Mutational analysis of a nanobody against a FAS1-like dehydratase domain-containing protein

The target was a FAS1-like dehydratase domain-containing protein from an Actinomycetota bacterium.

Target sequence: MIDPAIVGKRITSSTDFTVNQDAITRFCQAIGERDDSIAPPTFSFTFIIAAFEETLKGAGVDWSRMVHGDQRFEIREPIKAGDKLSISSTVESVRSAAGNELVTVRADIEREGQEIIHAWSTLVVRG

Starting nanobody, numbered sequentially along the chain: DVQLQASGGGSVQAGGSLRLSCVASQNIDSFFLMGWYRQVPGSQRERVALINFAGTSYAGSVEGRFTISRDNAKNSIYLQMNNLKPEDSAVYYCRAFRRRFYWGQGTQVTVSS

Modelled complex:
Amino acid sequence: MIDPAIVGKRITSSTDFTVNQDAITRFCQAIGERDDSIAPPTFSFTFIIAAFEETLKGAGVDWSRMVHGDQRFEIREPIKAGDKLSISSTVESVRSAAGNELVTVRADIEREGQEIIHAWSTLVVRG
Amino acid sequence: DVQLQASGGGSVQAGGSLRLSCVASQNIDSFFLMGWYRQVPGSQRERVALINFAGTSYAGSVEGRFTISRDNAKNSIYLQMNNLKPEDSAVYYCRAFRRRFYWGQGTQVTVSS
Repeated sequence: MIDPAIVGKRITSSTDFTVNQDAITRFCQAIGERDDSIAPPTFSFTFIIAAFEETLKGAGVDWSRMVHGDQRFEIREPIKAGDKLSISSTVESVRSAAGNELVTVRADIEREGQEIIHAWSTLVVRG
Repeated sequence: DVQLQASGGGSVQAGGSLRLSCVASQNIDSFFLMGWYRQVPGSQRERVALINFAGTSYAGSVEGRFTISRDNAKNSIYLQMNNLKPEDSAVYYCRAFRRRFYWGQGTQVTVSS
């Protein structure tokens, strides 16, 4: 059972993530996107999933039963090659529905001190 | 559903090398995160190495000795393990994430003094 006291916990990554063009190109090829001049928003999840594991460490999440559910983005500026990104992760809610536990985690992605993307992910942990 | 098959374990003397392989039953181009974990009896699995679209990361205890790599054409990731120490002895598991986490079956690595 996930500890609801974790709601509001926020962790900022200790290192920046550097985005290179090869990473963007490989992701675009994987999803069938021909325009690799910027990263599609879903590219950001490659950084975000490990940040979620770190933020939820010790909260009682059974990762073997976890499925990624809903995903939302607010995009102010796209990710592009050469970016150095800082990721902050916040647990927004923990709730139960139909025998599952649902954790909503928000990632805030910054470039040069500006938040360029907010991403909300629902993690469904099955009962 | 995705199946992961880890192989390449074995017995070596300290200072030796091994290369682990993990083959996926599906194309790995779209996996956001893949990696290697290890477990000794009575302990939790611990992260050894991760690979994502942007790069790699390692546990401090293996940094400089182990290298994770990906070959998408073969639907595989690898772990090159050099300068092995007895404390590296464990069952090694590969792991991948797309919408959920998938685990491979373990492969035993034994390093003798």

All structures and changes in binding were computational predictions, and none was checked by experiment.

Variant 1. Binder phenylalanine 32 was mutated to leucine and phenylalanine 101 to glutamine. Phe32, in the CDR1 loop, had rested against target Phe27, Phe45 and Thr46, and Phe101, in CDR3, against target Ile49, Glu53, Trp63 and Met66. Predicted affinity decreased sharply from that of the starting design, and no reliable binding mode emerged. A polar glutamine probably suited its largely nonpolar surroundings poorly, although the two mutations were not separated.

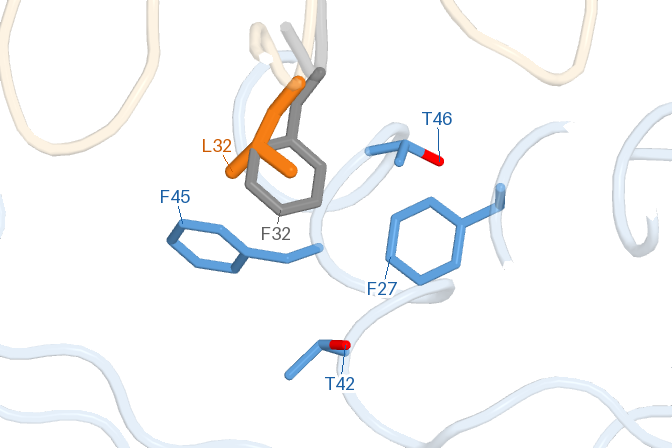
Binder phenylalanine 32 to leucine, with the old side chain in gray, the new one in orange, and target Phe27, Thr42, Phe45 and Thr46 in blue. The close-ups each come from a single predicted structure, whose polar contacts are dashed; a bond that most other predictions lack is treated as absent in the text.

Variant 2. In the binder's CDR3, phenylalanine 97 was changed to proline. Its ring had contacted target Phe45, Ile49 and Met66. The mutation was predicted to be severely damaging, and the nanobody could not be placed with confidence. Proline may have both removed hydrophobic contact and distorted the loop.

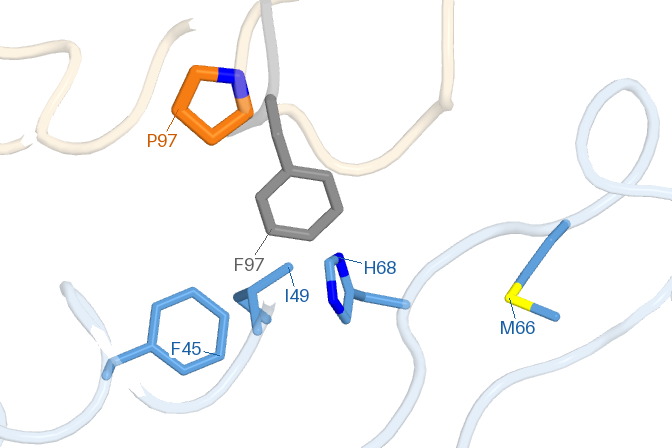
Binder phenylalanine 97 to proline, beside target Phe45, Ile49, Met66 and His68.

Variant 3. Binder phenylalanine 97 was next mutated to serine, again replacing the ring beside target Phe45, Ile49 and Met66. This variant was predicted to bind much more weakly than the starting design and gave no dependable complex. Because serine lacks proline's backbone constraint, loss of the ring was the simplest explanation for both results.

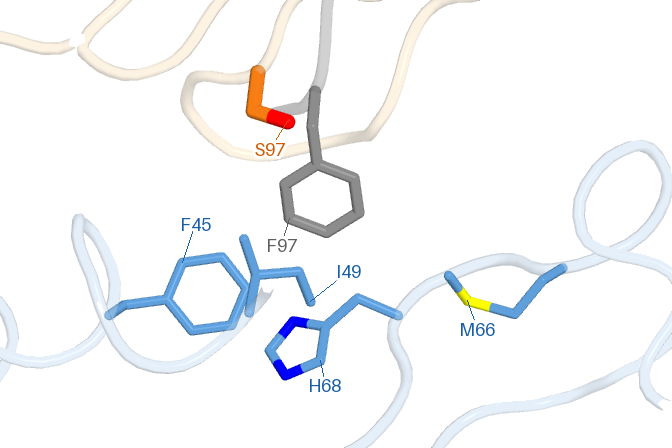
Binder phenylalanine 97 to serine, beside target Phe45, Ile49, Met66 and His68.

Variant 4. Binder phenylalanine 32 was changed to leucine and phenylalanine 53, in CDR2, to tyrosine. Both had touched target Phe27 and Thr46, with Phe32 also meeting target Phe45 and Phe53 target Arg26. Predicted affinity increased, making this the best design so far. Leu32 preserved the contacts of its predecessor, while Tyr53 additionally reached target Ala23 and Phe43. Binder Asp29 gained a salt bridge to target Arg26, and binder Ala54 met target Phe17. Broader packing around CDR2 may have helped, but neither mutation could be credited alone.

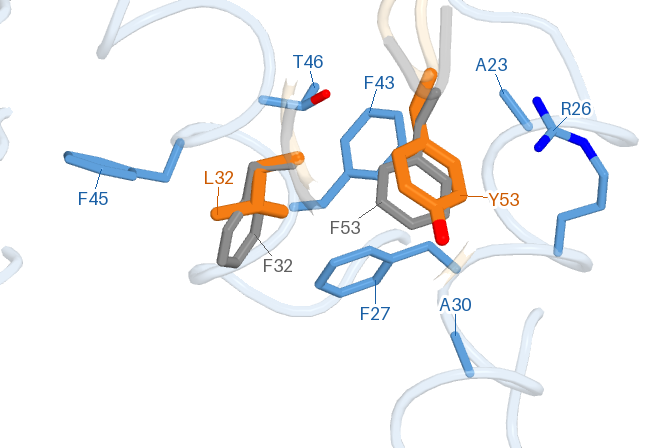
Binder phenylalanine 53 to tyrosine and phenylalanine 32 to leucine, among target Ala23, Arg26, Phe27, Phe43, Phe45 and Thr46.

Variant 5. With Leu32 and Tyr53 retained, binder alanine 54 was mutated to valine. This CDR2 alanine had touched target Phe17. The change was predicted to be advantageous and was carried forward. Val54 contacted target Val19 and Phe43 as well as Phe17, although binder Phe97 lost contact with target Phe45. The added methyl groups probably filled hydrophobic space that alanine had left open.

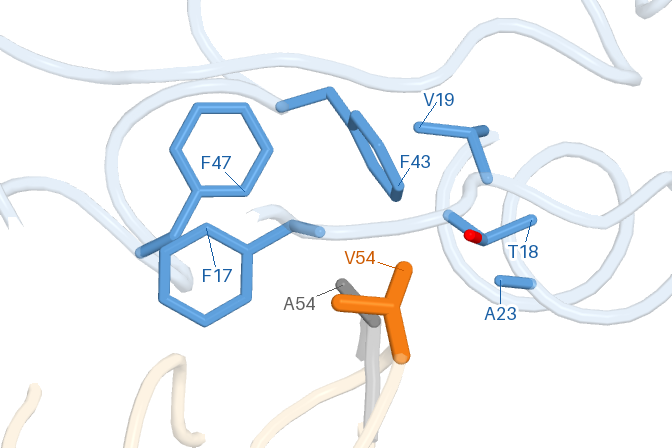
Binder alanine 54 to valine, near target Phe17, Val19, Phe43 and Phe47.

Variant 6. Binder phenylalanine 101, which lay against target Glu53, Trp63 and Met66, was changed to leucine. A large decrease in predicted affinity followed, and the binding orientation became uncertain. Hydrophobicity alone appeared insufficient here, suggesting that this patch needed a broad aromatic ring, in keeping with variant 1.

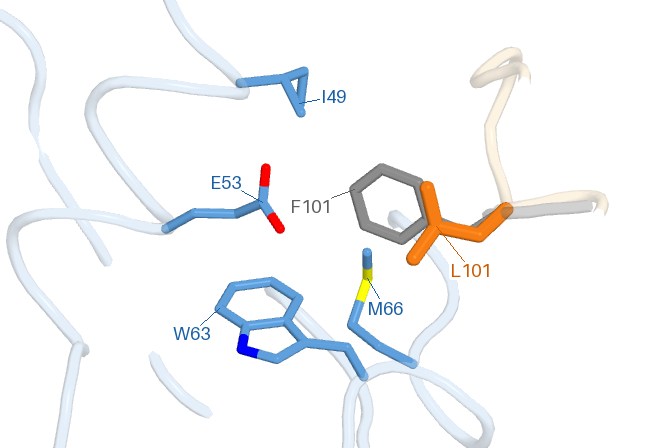
Binder phenylalanine 101 to leucine, superimposed on the earlier design's pose, with target Ile49, Glu53, Trp63 and Met66.

Variant 7. Binder tyrosine 53 was returned to phenylalanine, and arginine 99, in CDR3, was mutated to glycine. Tyr53 had contacted target Ala23, Arg26, Phe27, Phe43 and Thr46, while Arg99 had hydrogen-bonded to the backbone of target His68. The pair was predicted to be tolerated, with essentially unchanged binding, and variant 5 remained the best design so far. Phe53 touched the same residues, though without a backbone hydrogen bond to Arg26, and Gly99 kept the backbone-to-backbone bond with His68. Neither the tyrosine hydroxyl nor the arginine side chain seemed essential.

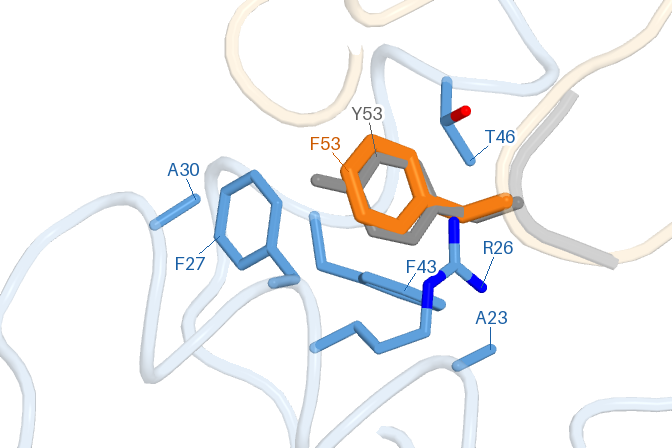
Binder tyrosine 53 to phenylalanine, among target Ala23, Arg26, Phe27, Phe43 and Thr46.

Variant 8. Binder leucine 32 was changed to glutamine and phenylalanine 97 to threonine. Leu32 had sat against target Phe27, Phe45 and Thr46, and Phe97 against target Ile49. Binding was predicted to be far weaker, and no well-defined complex was obtained. Both mutations brought polar groups to hydrophobic surfaces, so either could have been responsible.

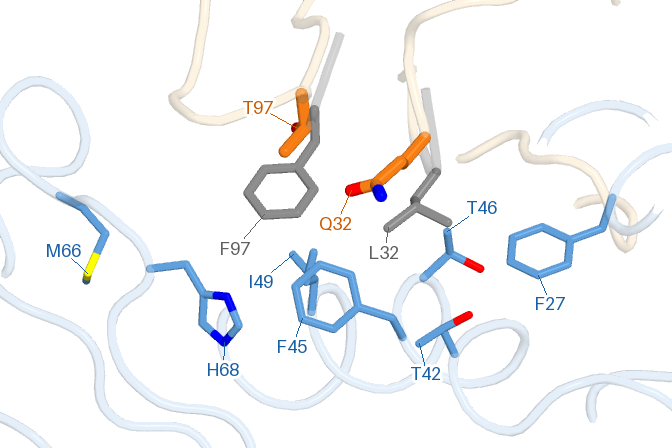
Binder leucine 32 to glutamine and phenylalanine 97 to threonine, with target Phe27, Phe45, Thr46, Ile49 and Met66.

Variant 9. Binder valine 54 was returned to alanine, and phenylalanine 101 was mutated to proline. Val54 had contacted target Phe17, Val19 and Phe43, and Phe101 target Glu53, Trp63 and Met66. The combination was predicted to be highly damaging and left the nanobody's placement unresolved. Since earlier designs had accommodated Ala54, replacing Phe101 was probably the greater cost.

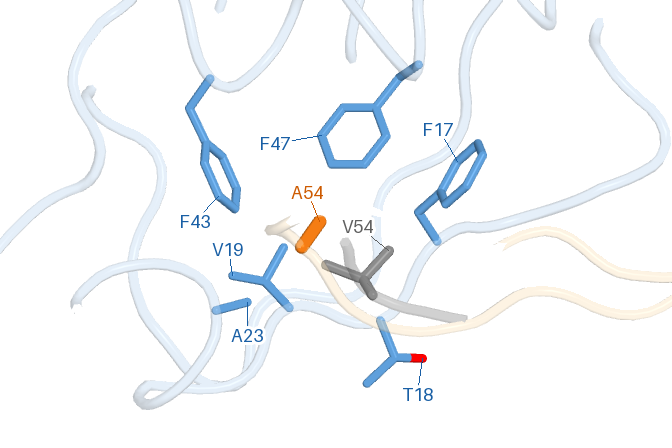
Binder valine 54 to alanine, near target Phe17, Val19, Phe43 and Phe47.

Variant 10. Binder aspartate 29, in CDR1, was changed to glutamine and arginine 95, in CDR3, to asparagine. They had formed salt bridges with target Arg26 and Glu53, respectively. Predicted affinity decreased steeply. Gln29 only grazed target Arg26 and Ala30, and Asn95 made no consistent contact. Target Glu53 parted from binder Phe101 and hydrogen-bonded to binder Tyr37. That new bond apparently could not compensate for the lost charge pairs.

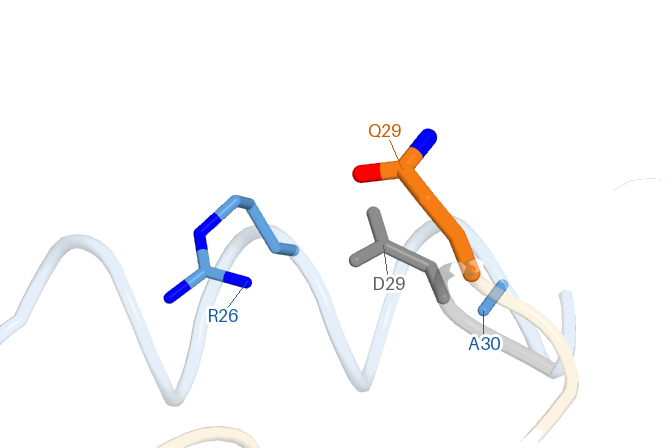
Binder aspartate 29 to glutamine, beside target Arg26 and Ala30.

Variant 11. Binder tyrosine 53 was mutated to methionine, replacing the residue nestled among target Ala23, Arg26, Phe27, Phe43 and Thr46. The variant was predicted to bind much more weakly. Met53 no longer reached Ala23 or Phe43 and lost the backbone hydrogen bond to Thr46, and the salt bridge from binder Asp29 disappeared. Given the tolerance of phenylalanine, the site probably favored a rigid aromatic ring over a flexible chain.

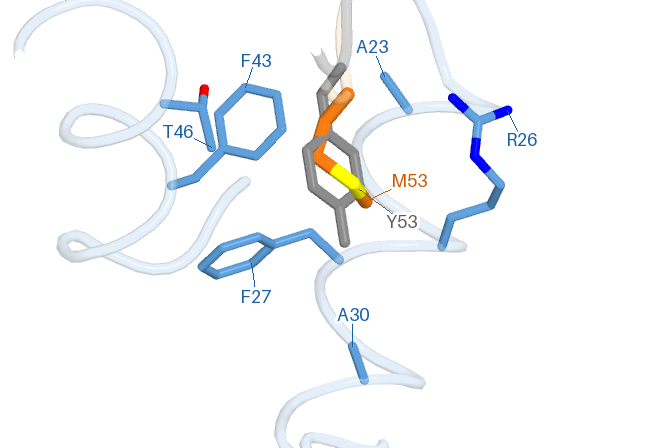
Binder tyrosine 53 to methionine, among target Ala23, Arg26, Phe27, Phe43 and Thr46.

Variant 12. Binder aspartate 29 was changed to glutamine and asparagine 52, in CDR2, to leucine. Asp29 had paired with target Arg26, and Asn52 had hydrogen-bonded to the backbone of target Thr46. The mutations were predicted to be strongly damaging. Gln29 had no stable partner, Leu52 lay against target Phe17 and Ala50, and binder Leu32 lost its contact with target Phe27 and its bond to Thr46. Removing the polar anchors may have shifted both loops.

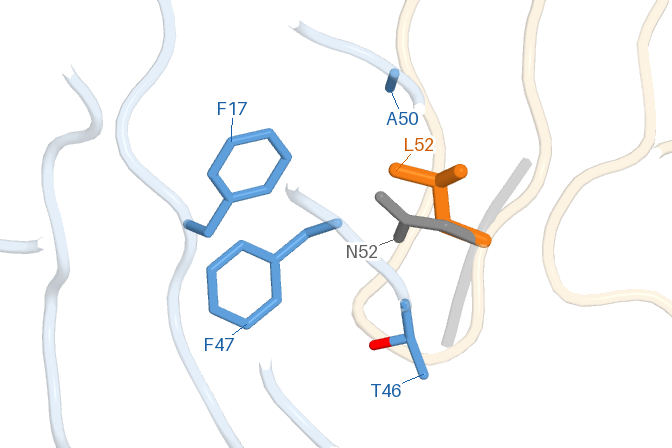
Binder asparagine 52 to leucine, with target Phe17, Thr46, Phe47 and Ala50.

Variant 13. Binder aspartate 29 was mutated to asparagine and leucine 32 to glycine. The former had engaged target Arg26, and the latter target Phe27, Phe45 and Thr46. Predicted affinity fell far below that of variant 5. Asn29 merely brushed target Ala30, and Gly32 retained only the backbone hydrogen bond to Thr46. Lost charge pairing and lost hydrophobic packing plausibly both contributed.

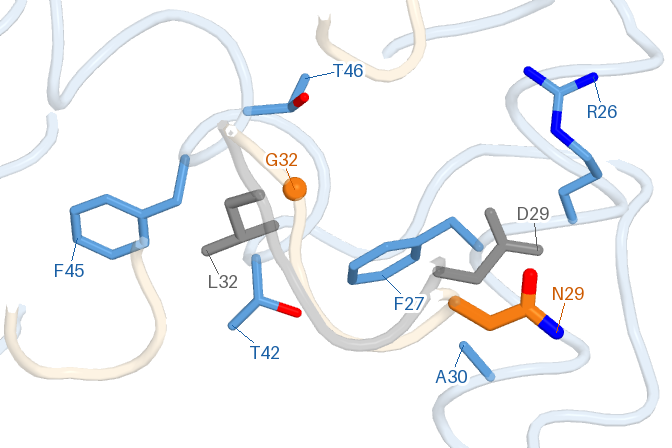
Binder leucine 32 to glycine and aspartate 29 to asparagine, with target Arg26, Phe27, Ala30, Phe45 and Thr46.

Variant 14. Binder leucine 32 was changed to tyrosine and arginine 99 to glutamate. Leu32 had touched target Phe27, Phe45 and Thr46, and Arg99 had bonded to the backbone of target His68. This variant was predicted to bind more tightly and became the best design so far. Tyr32 kept the same partners, and Glu99 kept the backbone-to-backbone bond, so the contacts did not explain the gain. The ring may have covered its patch more fully, but the charge reversal could also have mattered.

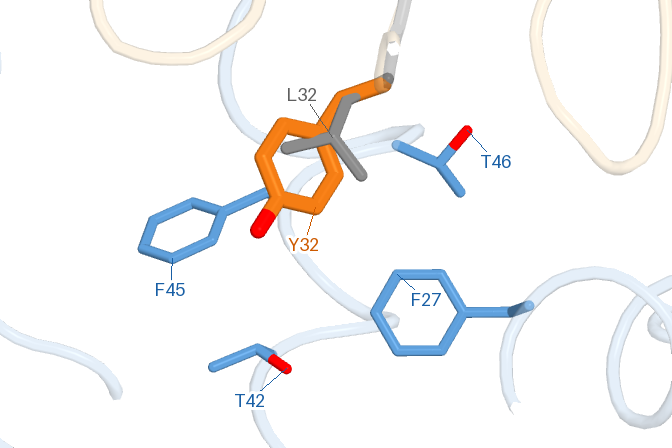
Binder leucine 32 to tyrosine, beside target Phe27, Thr42, Phe45 and Thr46.

Variant 15. With Tyr32 and Glu99 carried forward, binder asparagine 52 was mutated to leucine on its own. Asn52 had rested on target Thr46 and hydrogen-bonded to its backbone. Predicted affinity decreased. Leu52 contacted target Phe47 instead, and binder Tyr32 and Tyr53 both lost their backbone bonds to Thr46. The asparagine therefore seemed to support a wider hydrogen-bond network that a nonpolar side chain could not maintain.

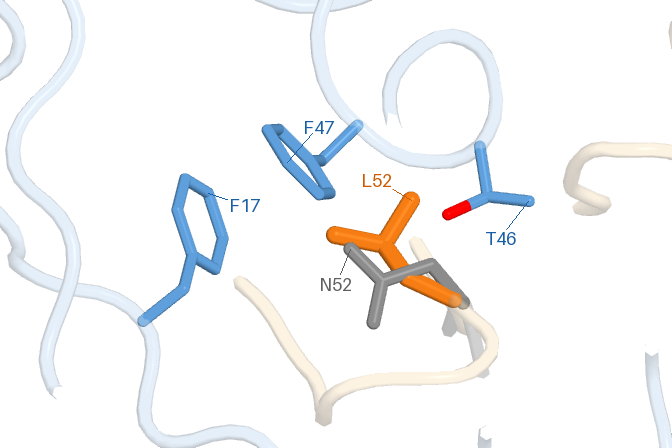
Binder asparagine 52 to leucine, with target Phe17, Thr46 and Phe47.

Variant 16. Binder asparagine 52 was changed to serine and phenylalanine 97 to histidine. Their partners had been target Thr46 and Ile49, respectively. Much weaker binding was predicted. Ser52 still bonded to Thr46, and His97 touched Ile49 while adding a hydrogen bond to target His68. However, binder Tyr32 and Tyr53 lost their backbone bonds to Thr46, and binder Asp29 its salt bridge. Either mutation may have disturbed the overall fit despite preserving local contacts.

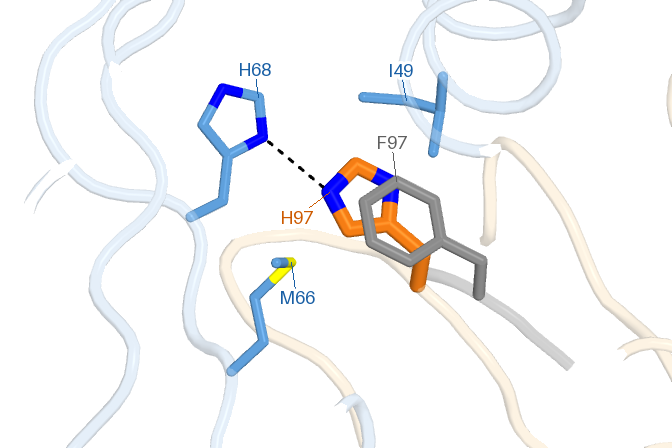
Binder phenylalanine 97 to histidine, near target Ile49, Met66 and His68.

Variant 17. Binder tyrosine 32 was mutated to threonine and arginine 95 to lysine. Tyr32 had contacted target Phe27, Phe45 and Thr46, while Arg95 had paired with target Glu53. The pair of changes was predicted to be very damaging. Lys95 preserved the salt bridge, but Thr32 lost contact with Thr46, and binder Tyr53 and Glu99 lost their backbone bonds to the target. The small, branched threonine was the likelier cause, although it was not tested alone.

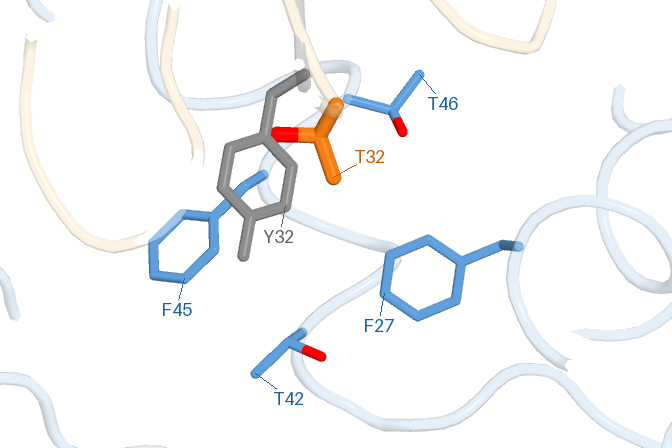
Binder tyrosine 32 to threonine, beside target Phe27, Thr42, Phe45 and Thr46.

Variant 18. Binder phenylalanine 97, which leaned on target Ile49, was changed to leucine. Predicted affinity decreased greatly. Leu97 still touched Ile49, but binder Asp29 lost its salt bridge and binder Glu99 its bond to target His68, while the nanobody's framework residues Tyr37 and Arg47 formed new polar contacts. These scattered changes suggested that the phenyl ring helped orient the whole nanobody.

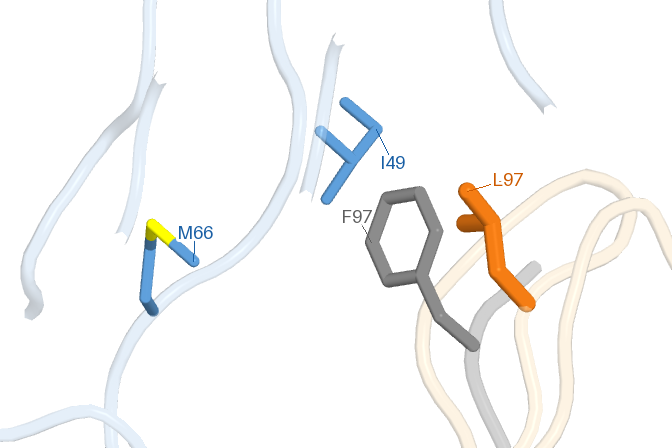
Binder phenylalanine 97 to leucine, near target Ile49 and Met66.

Variant 19. Binder tyrosine 32, in contact with target Phe27, Phe45 and Thr46, was mutated to isoleucine. The variant was predicted to bind far more weakly than variant 14. Ile32 touched the same residues but lacked the backbone hydrogen bond to Thr46. Binder Asp29 also lost its salt bridge, and binder Tyr53 withdrew from target Ala23 and Phe43. Since leucine had been accommodated, branching next to the backbone, which isoleucine shares with threonine, was a plausible cause.

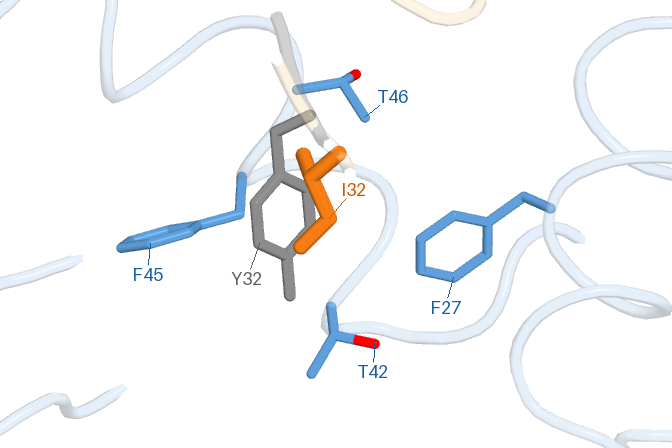
Binder tyrosine 32 to isoleucine, beside target Phe27, Thr42, Phe45 and Thr46.

The best design overall was variant 14, which had a confidently modelled interface and was predicted to bind much more tightly than the starting nanobody. Its net mutations were phenylalanine 32 to tyrosine, phenylalanine 53 to tyrosine, alanine 54 to valine and arginine 99 to glutamate.

Final sequence: DVQLQASGGGSVQAGGSLRLSCVASQNIDSFYLMGWYRQVPGSQRERVALINYVGTSYAGSVEGRFTISRDNAKNSIYLQMNNLKPEDSAVYYCRAFRERFYWGQGTQVTVSS

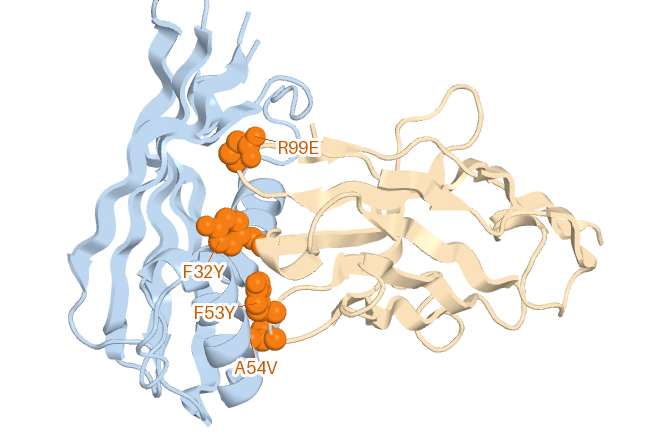
The final complex, with the target in pale blue, the binder in pale orange and the side chains that differ from the start as orange spheres.

Taken together, the predictions favored a binder that covered the target's hydrophobic surface with well-fitting, mostly aromatic side chains. Binder position 32, facing target Phe27, Phe45 and Thr46, accepted tyrosine, phenylalanine or leucine. Position 53 favored tyrosine or phenylalanine, and position 54 favored valine over alanine against target Phe17, Val19 and Phe43. Phenylalanine was preferred at binder positions 97 and 101, which together covered target Ile49, Trp63 and Met66, and even leucine was a poor substitute at either.

Around this core, the predictions favored binder Asp29 opposite target Arg26, binder Arg95 opposite target Glu53, and binder Asn52 at the backbone of target Thr46, although the salt bridges were probed only in paired mutations. Binder position 99 bonded through its backbone and accepted very different side chains. The models disfavored polar residues, glycine or proline in place of the core hydrophobic residues, methionine at 53, leucine at 52, branching next to the backbone at 32, and neutral replacements for the salt-bridging residues.